Interviewer: The target is a nucleotide-binding universal stress protein of the UspA family, from Selenomonas: MKNLTRILVPVDSSAGADRAVTLAASLAQATGAVLDVLHVSYFDADTDDEQESWLPASIAGPVGRVGQEALERARKYVPASVTAVYHRRTGIPAEEILGFAAEKQAGLIVIGCRGLGVVEGFLLGSVSQEIVERATVSVVVAR

The starting design is an 83-residue minibinder: QKFKIILFFDDPDNPKELAEILDEITDTSAMIQFLLEQLKDLKEEYGDDEDAKEFMEQYFSFAKLYKDDNKDLFEEMLKIINQ

Predicted starting complex, target first:
Amino acid sequence: MKNLTRILVPVDSSAGADRAVTLAASLAQATGAVLDVLHVSYFDADTDDEQESWLPASIAGPVGRVGQEALERARKYVPASVTAVYHRRTGIPAEEILGFAAEKQAGLIVIGCRGLGVVEGFLLGSVSQEIVERATVSVVVAR
Amino acid sequence: QKFKIILFFDDPDNPKELAEILDEITDTSAMIQFLLEQLKDLKEEYGDDEDAKEFMEQYFSFAKLYKDDNKDLFEEMLKIINQ
Repeated sequence: MKNLTRILVPVDSSAGADRAVTLAASLAQATGAVLDVLHVSYFDADTDDEQESWLPASIAGPVGRVGQEALERARKYVPASVTAVYHRRTGIPAEEILGFAAEKQAGLIVIGCRGLGVVEGFLLGSVSQEIVERATVSVVVAR
Repeated sequence: QKFKIILFFDDPDNPKELAEILDEITDTSAMIQFLLEQLKDLKEEYGDDEDAKEFMEQYFSFAKLYKDDNKDLFEEMLKIINQ
């Protein structure tokens, strides 16, 4: 990738995200690209529990902690030699990831998938499948 | 015109190989041929595994994005999945 300047890696605290960050960071190191590490949080509007209806306070605490933990976990896989920038967005994950890639002019998106027993890197979730189908830039699925 | 590539990669210790593959795939025929080779390797290694069949079908769904220009290669992928 001669002109690869930015790599986007969306993260949650999953093993799939760990593999995606590891691969994306390794590629960033080899190419000199900037690594953008992005966590996206969204609201669950389920009203069965009224405590969830006081959304701003409950979102600020748990959402902040989950997002911070996902980014801190990703940081463990990023060598000091790599220029990495850590971001948080709120919204529908696929929409925010695709919008972020366009906004930053990412040349590549690296995403993870789940490992199962004997078959590693097996299954894309609905967010990852939507990214593959809708992205206007290349997508690497880390196994 | 920037060509969109979709591929699986599982060797984080070899990022230069990934960079070379991304540079070598310059059109839809090369893209589908690379996916076909990955699918053949998966079929050889995991052929009868039910979870592997589902994963091989995801390769097929990615190949659909390039189907119109590569019908012969796409049909070869179909044969491998349906074995």

Where do they meet?

Designer: The structures and binding effects are all model predictions, so experiments might show otherwise. The binder's first strand pairs with a target strand, with backbone hydrogen bonds running from binder I5, L7 and F9 to the target's S138 to R143 stretch. On one side, binder helix 1 covers target L23 and L27. On the other, helix 3 meets target L123, L124 and V132.

Interviewer: What does F62W do in helix 3?

Designer: It is predicted to boost binding, and this mutant becomes the current lead. Phenylalanine touches target L124, V132 and V141, while tryptophan keeps the valines. Its broader ring may cover that hydrophobic patch more fully.

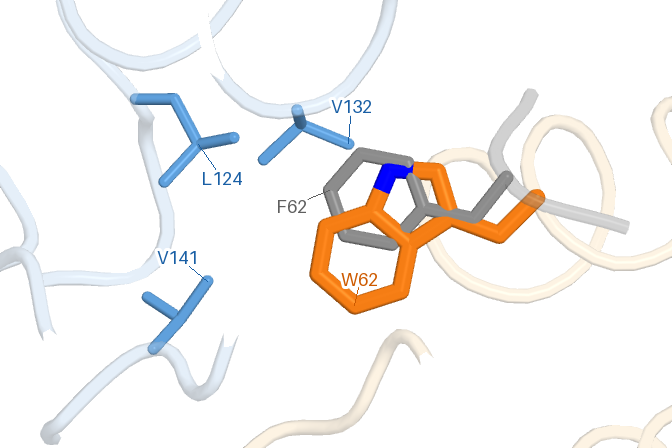
F62W with target L124, V132 and V141, showing the old side chain in gray, the new in orange and target residues in blue. In every panel, a dashed line is a polar contact in that particular model; a bond that most other predictions lack is treated as absent in the text.

Interviewer: And adding A19F in helix 1?

Designer: The calculation disfavors it, so alanine stays. Alanine only grazes target M1 and L27, whereas phenylalanine rests against both and T31. Binder W62 gains target L124, but binder L18 loses target L23, so the bulk may shift the helix.

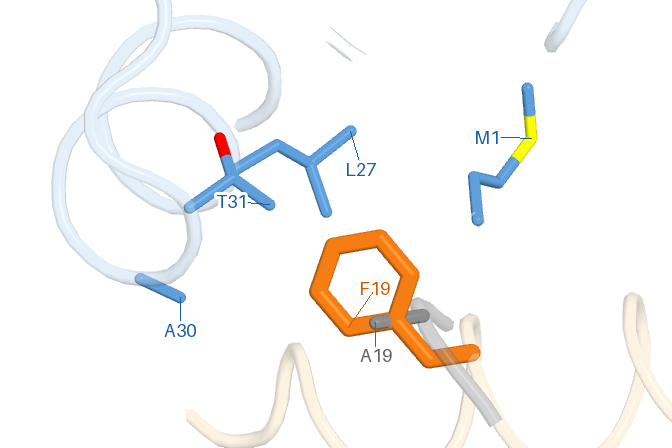
A19F beside target M1, L27, A30 and T31.

Interviewer: What about I5M in the strand with L18F in helix 1?

Designer: The pair is predicted to diminish binding greatly and is dropped. Methionine preserves the strand's hydrogen bonds, but binder positions 18 and 7 both lose target V140, and binder P12 loses its hydrogen bond to target S26. The ring may fit less snugly than leucine, though neither substitution is isolated.

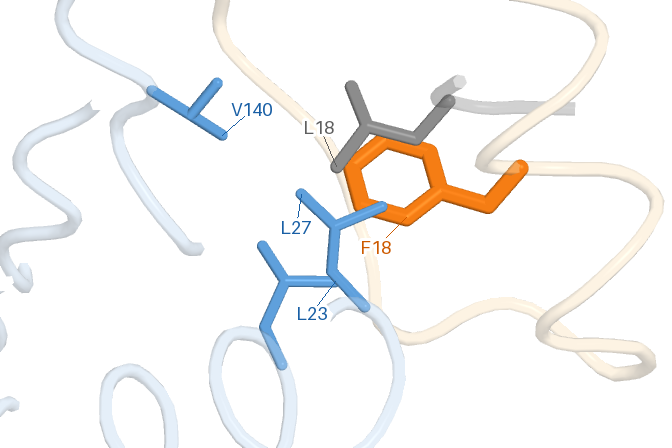
L18F with target L23, L27 and V140.

Interviewer: How does I5Y fare alone?

Designer: It is strongly disfavored, so isoleucine remains. Tyrosine keeps the backbone bonds and adds packing against target M1, L108 and S138. However, binder L7, F8 and P15 lose target V140, R143 and L27, respectively. Accommodating the ring seems to loosen the interface elsewhere.

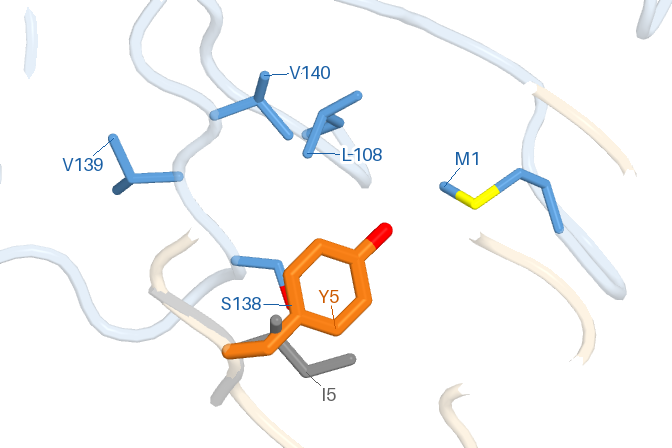
I5Y among target M1, L108, S138, V139 and V140.

Interviewer: Take F8D in the strand with D51I in helix 3.

Designer: Predicted binding diminishes sharply, and the current lead stands. Beforehand, binder F8 lies against target C113, V141 and R143, and binder D51 against target V119. The mutant cannot be placed reliably, so its contacts are unknown. Replacing a packed ring with a charge is a plausible cause.

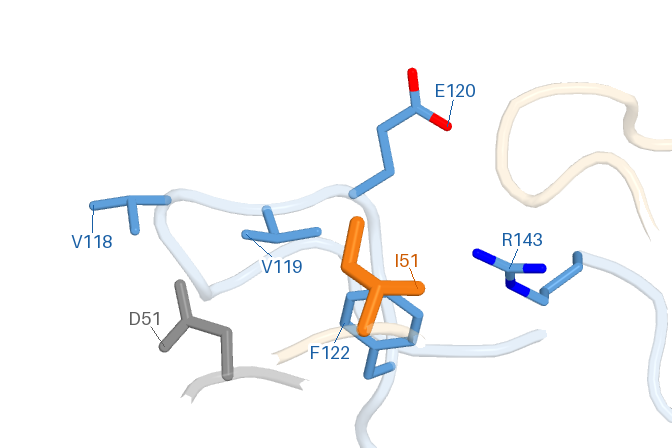
D51I laid onto the earlier design's pose, near target V118, V119, E120 and F122.

Interviewer: And F8E with E54Y, also in the strand and helix 3?

Designer: This mutant is heavily disfavored and set aside. No dependable arrangement emerges to show what becomes of the ring's contacts or of binder E54's contact with target L123. Glutamate is longer than aspartate but probably no better at replacing an aromatic surface, and E54Y may contribute too.

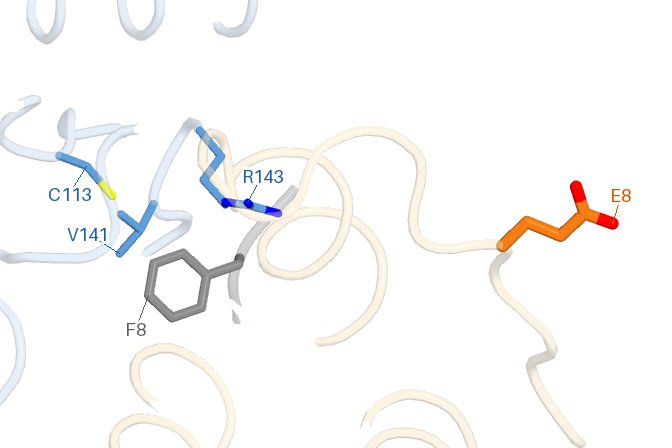
F8E laid onto the earlier design's pose, with target C113, V141 and R143.

Interviewer: What if F8D comes with A19Y?

Designer: The calculation strongly disfavors that too, and neither is kept. The mutant removes the packed ring and adds bulk where alanine skims target M1 and L27, and its placement is uncertain. An acid at position 8 is the common suspect in these pairs, but it never appears alone.

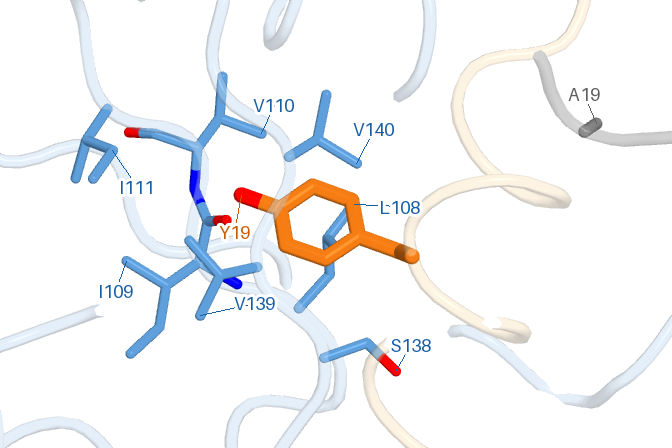
A19Y laid onto the earlier design's pose, with target residues including L108, S138 and V140.

Interviewer: What happens with F9Y in the strand?

Designer: It is favored by the calculation and joins W62 in the current lead. Like phenylalanine, tyrosine touches target L23 and makes backbone bonds to target V141 and R143. Binder L65 gains contact with target E133, but the local contacts don't explain why the hydroxyl helps.

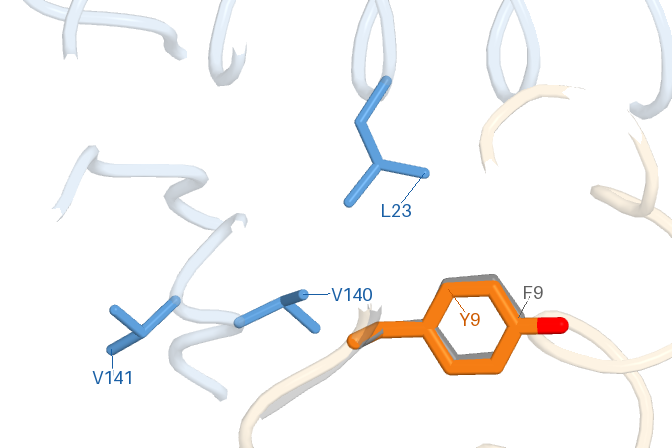
F9Y beside target L23, V140 and V141.

Interviewer: And the same substitution next door, F8Y?

Designer: It is predicted to diminish binding greatly, so F8 stays. The ring still meets target V141 and R143, and now touches target F122 and hydrogen-bonds to its backbone. Binder K4 gains a bond to target E133 but loses packing against A135, and binder L65 loses E133. The new bonds may not repay the cost of burying a hydroxyl.

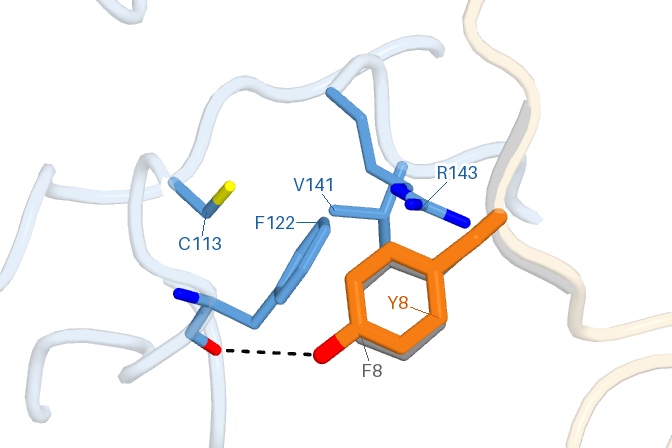
F8Y with target C113, F122, V141 and R143.

Interviewer: How about F8Y together with the loop substitution D49S?

Designer: The pair is disfavored, though less severely than F8Y alone, and is not adopted. Tyrosine again bonds to the backbone of target F122. Binder D49 only brushes target V118, and serine has no lasting contact, which leaves the milder penalty unexplained.

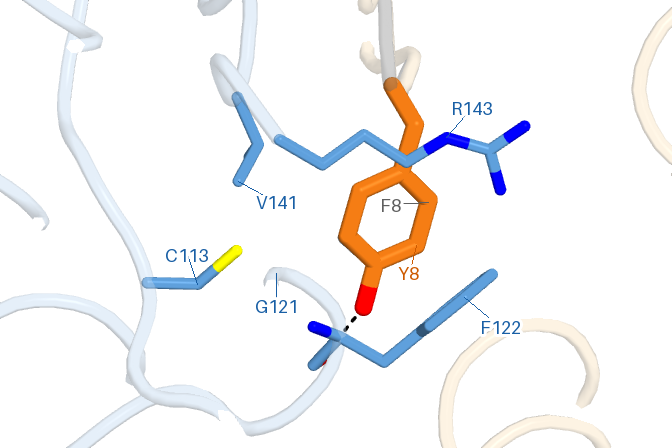
F8Y amid target C113, G121, F122, V141 and R143.

Interviewer: Back in helix 3, what does W62E do?

Designer: Expected binding diminishes steeply, so tryptophan is retained. Its ring covers target V132 and V141, whereas glutamate hardly reaches V132 and E133. A negative charge probably suits neither the hydrophobic patch nor the acidic neighbor.

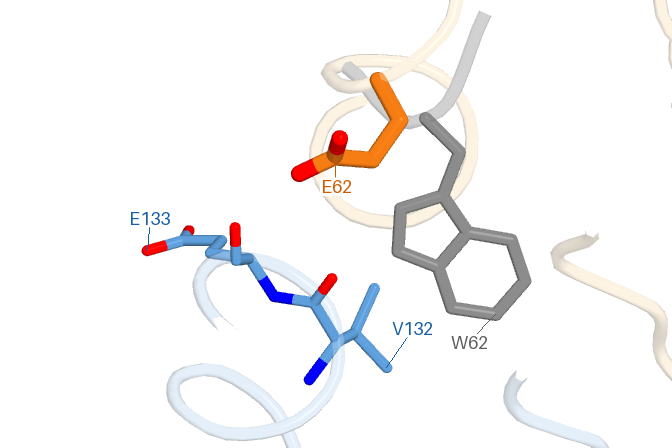
W62E near target V132 and E133, with the old binder laid onto the new pose.

Interviewer: And W62M?

Designer: That is also strongly disfavored, leaving the current lead unchanged. Methionine holds target V132 but loses V141, which both phenylalanine and tryptophan reach. Hydrophobicity alone seems insufficient, and a broad ring may be needed to span the valines.

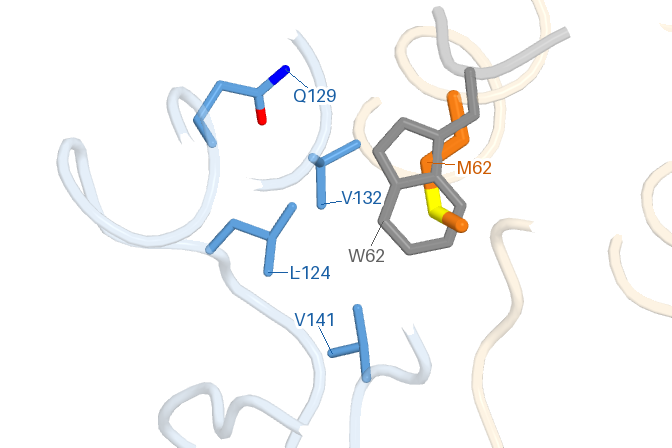
W62M with target L124, Q129, V132 and V141.

Interviewer: What about I6K in the strand with P15V in helix 1?

Designer: Together they are predicted to diminish binding severely, and the mutant is discarded. In the current lead, binder I6 touches target V132, and binder P15 touches target S26, L27 and A30. The mutant has no trustworthy placement. Lysine's charge beside a valine could be responsible, but the substitutions aren't separated.

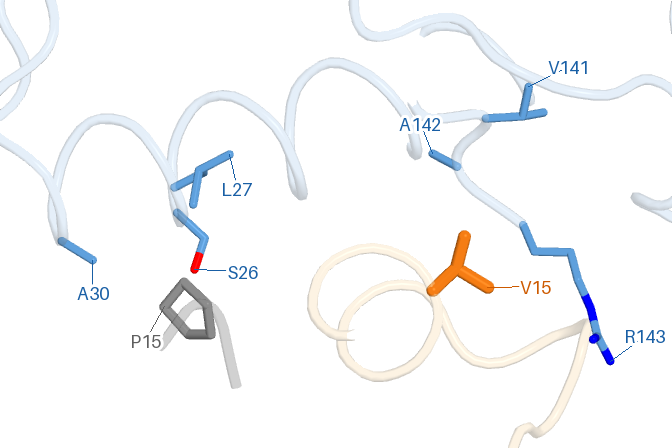
P15V laid onto the earlier design's pose, with target residues including S26, L27 and A30.

Interviewer: Consider L22G in helix 1 with Y46H in helix 2.

Designer: The calculation heavily disfavors them, so both are left behind. Binder L22 sits against target M1 and V140, while binder Y46 has no persistent partner, and the mutant's position is unresolved. Glycine removes a hydrophobic side chain and may weaken the helix, though histidine could also matter.

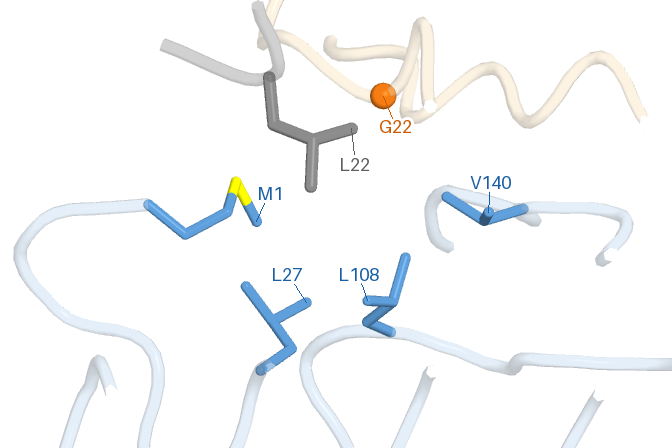
L22G laid onto the earlier design's pose, near target M1, L27, L108 and V140.

Interviewer: What does P15V do with S61R in helix 3?

Designer: This pair is predicted to boost binding, and both enter the current lead. Valine keeps target S26 and L27 but loses A30, and binder L18 loses target L27. Position 61 makes no consistent target contact before or after. Elsewhere, binder D51 gains a salt bridge to target R114 and packing against L116. The benefit may be indirect, and neither substitution can claim it alone. Valine's acceptance here does cast more suspicion on I6K.

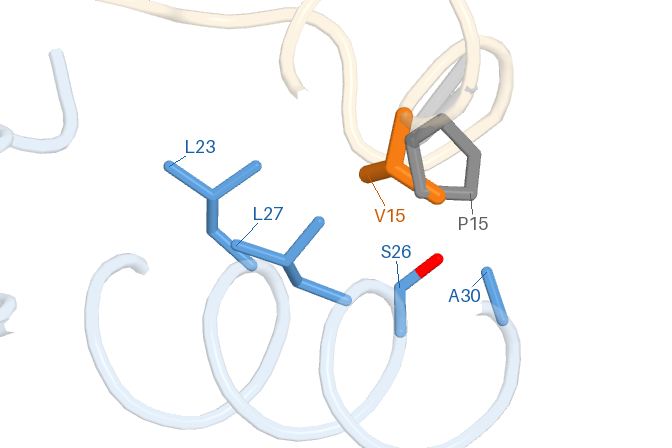
P15V beside target L23, S26, L27 and A30.

Interviewer: How does L22F fare in helix 1?

Designer: It is disfavored, so leucine stays. In the current lead, leucine only skims target K2, L27, L108 and V140, while phenylalanine presses against M1, L108, S138 and V140. Binder L18 trades target L23 for M1 and L27, and binder D23 loses its bond to target K2. As with A19F, added bulk may displace the helix.

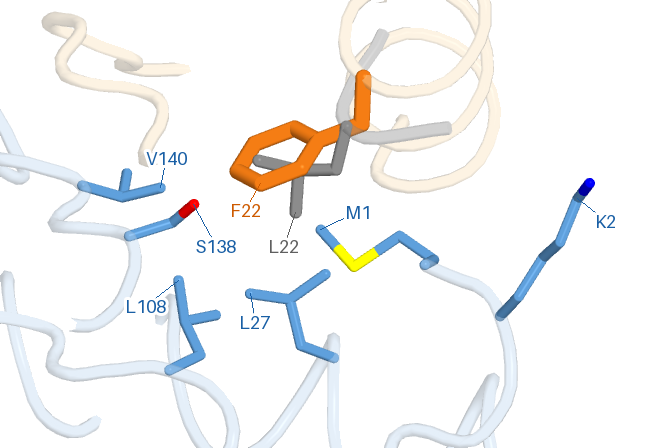
L22F among target M1, K2, L27, L108, S138 and V140.

Interviewer: And F8Y on this background?

Designer: Predicted binding diminishes greatly, and phenylalanine is kept. Tyrosine retains target C113, V141 and R143 and again bonds to the backbone of F122. Binder L42 and F55 also gain target F122, but binder D10 loses its salt bridge to target R143. The hydroxyl appears to rearrange its surroundings at a net cost.

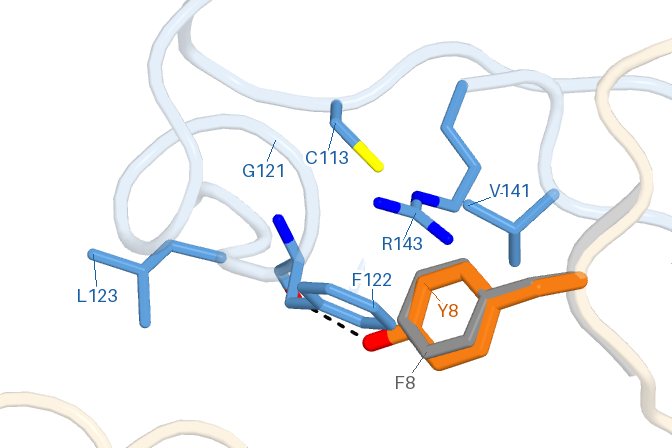
F8Y with target C113, G121, F122, L123, V141 and R143.

Interviewer: Which design comes out best overall?

Designer: The one carrying F9Y, P15V, S61R and F62W. It is strongly favored over the start, and its interface is predicted with confidence: QKFKIILFYDDPDNVKELAEILDEITDTSAMIQFLLEQLKDLKEEYGDDEDAKEFMEQYFRWAKLYKDDNKDLFEEMLKIINQ

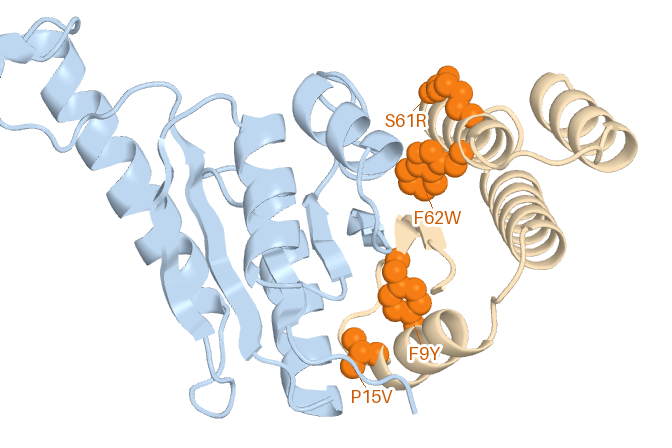
The whole final complex, with the target pale blue, the binder pale orange and side chains that differ from the start as orange spheres.

Interviewer: So what does this target want from a binder?

Designer: The predictions favor a strand paired along target S138 to R143, flanked by closely fitting hydrophobic side chains. On that binder strand, they favor keeping I5, I6 and L7, with phenylalanine at 8 against target C113, V141 and R143, and tyrosine at 9 against target L23. Binder position 62 does best with tryptophan spanning target V132 and V141.

In helix 1, they favor modest side chains: L18, A19 and L22, plus V15 when it comes with R61 in helix 3. Around this core, the best model has salt bridges from binder D10 to target R143 and from binder D51 and E54 to target R114, though no mutant isolates their value.

The predictions argue against tyrosine at binder positions 5 and 8, phenylalanine at 19 or 22, and glutamate or methionine at 62. More tentatively, they disfavor charges at 6 or 8. Extra contacts at one position often come with losses elsewhere, so they favor side chains that preserve the fit of the whole interface.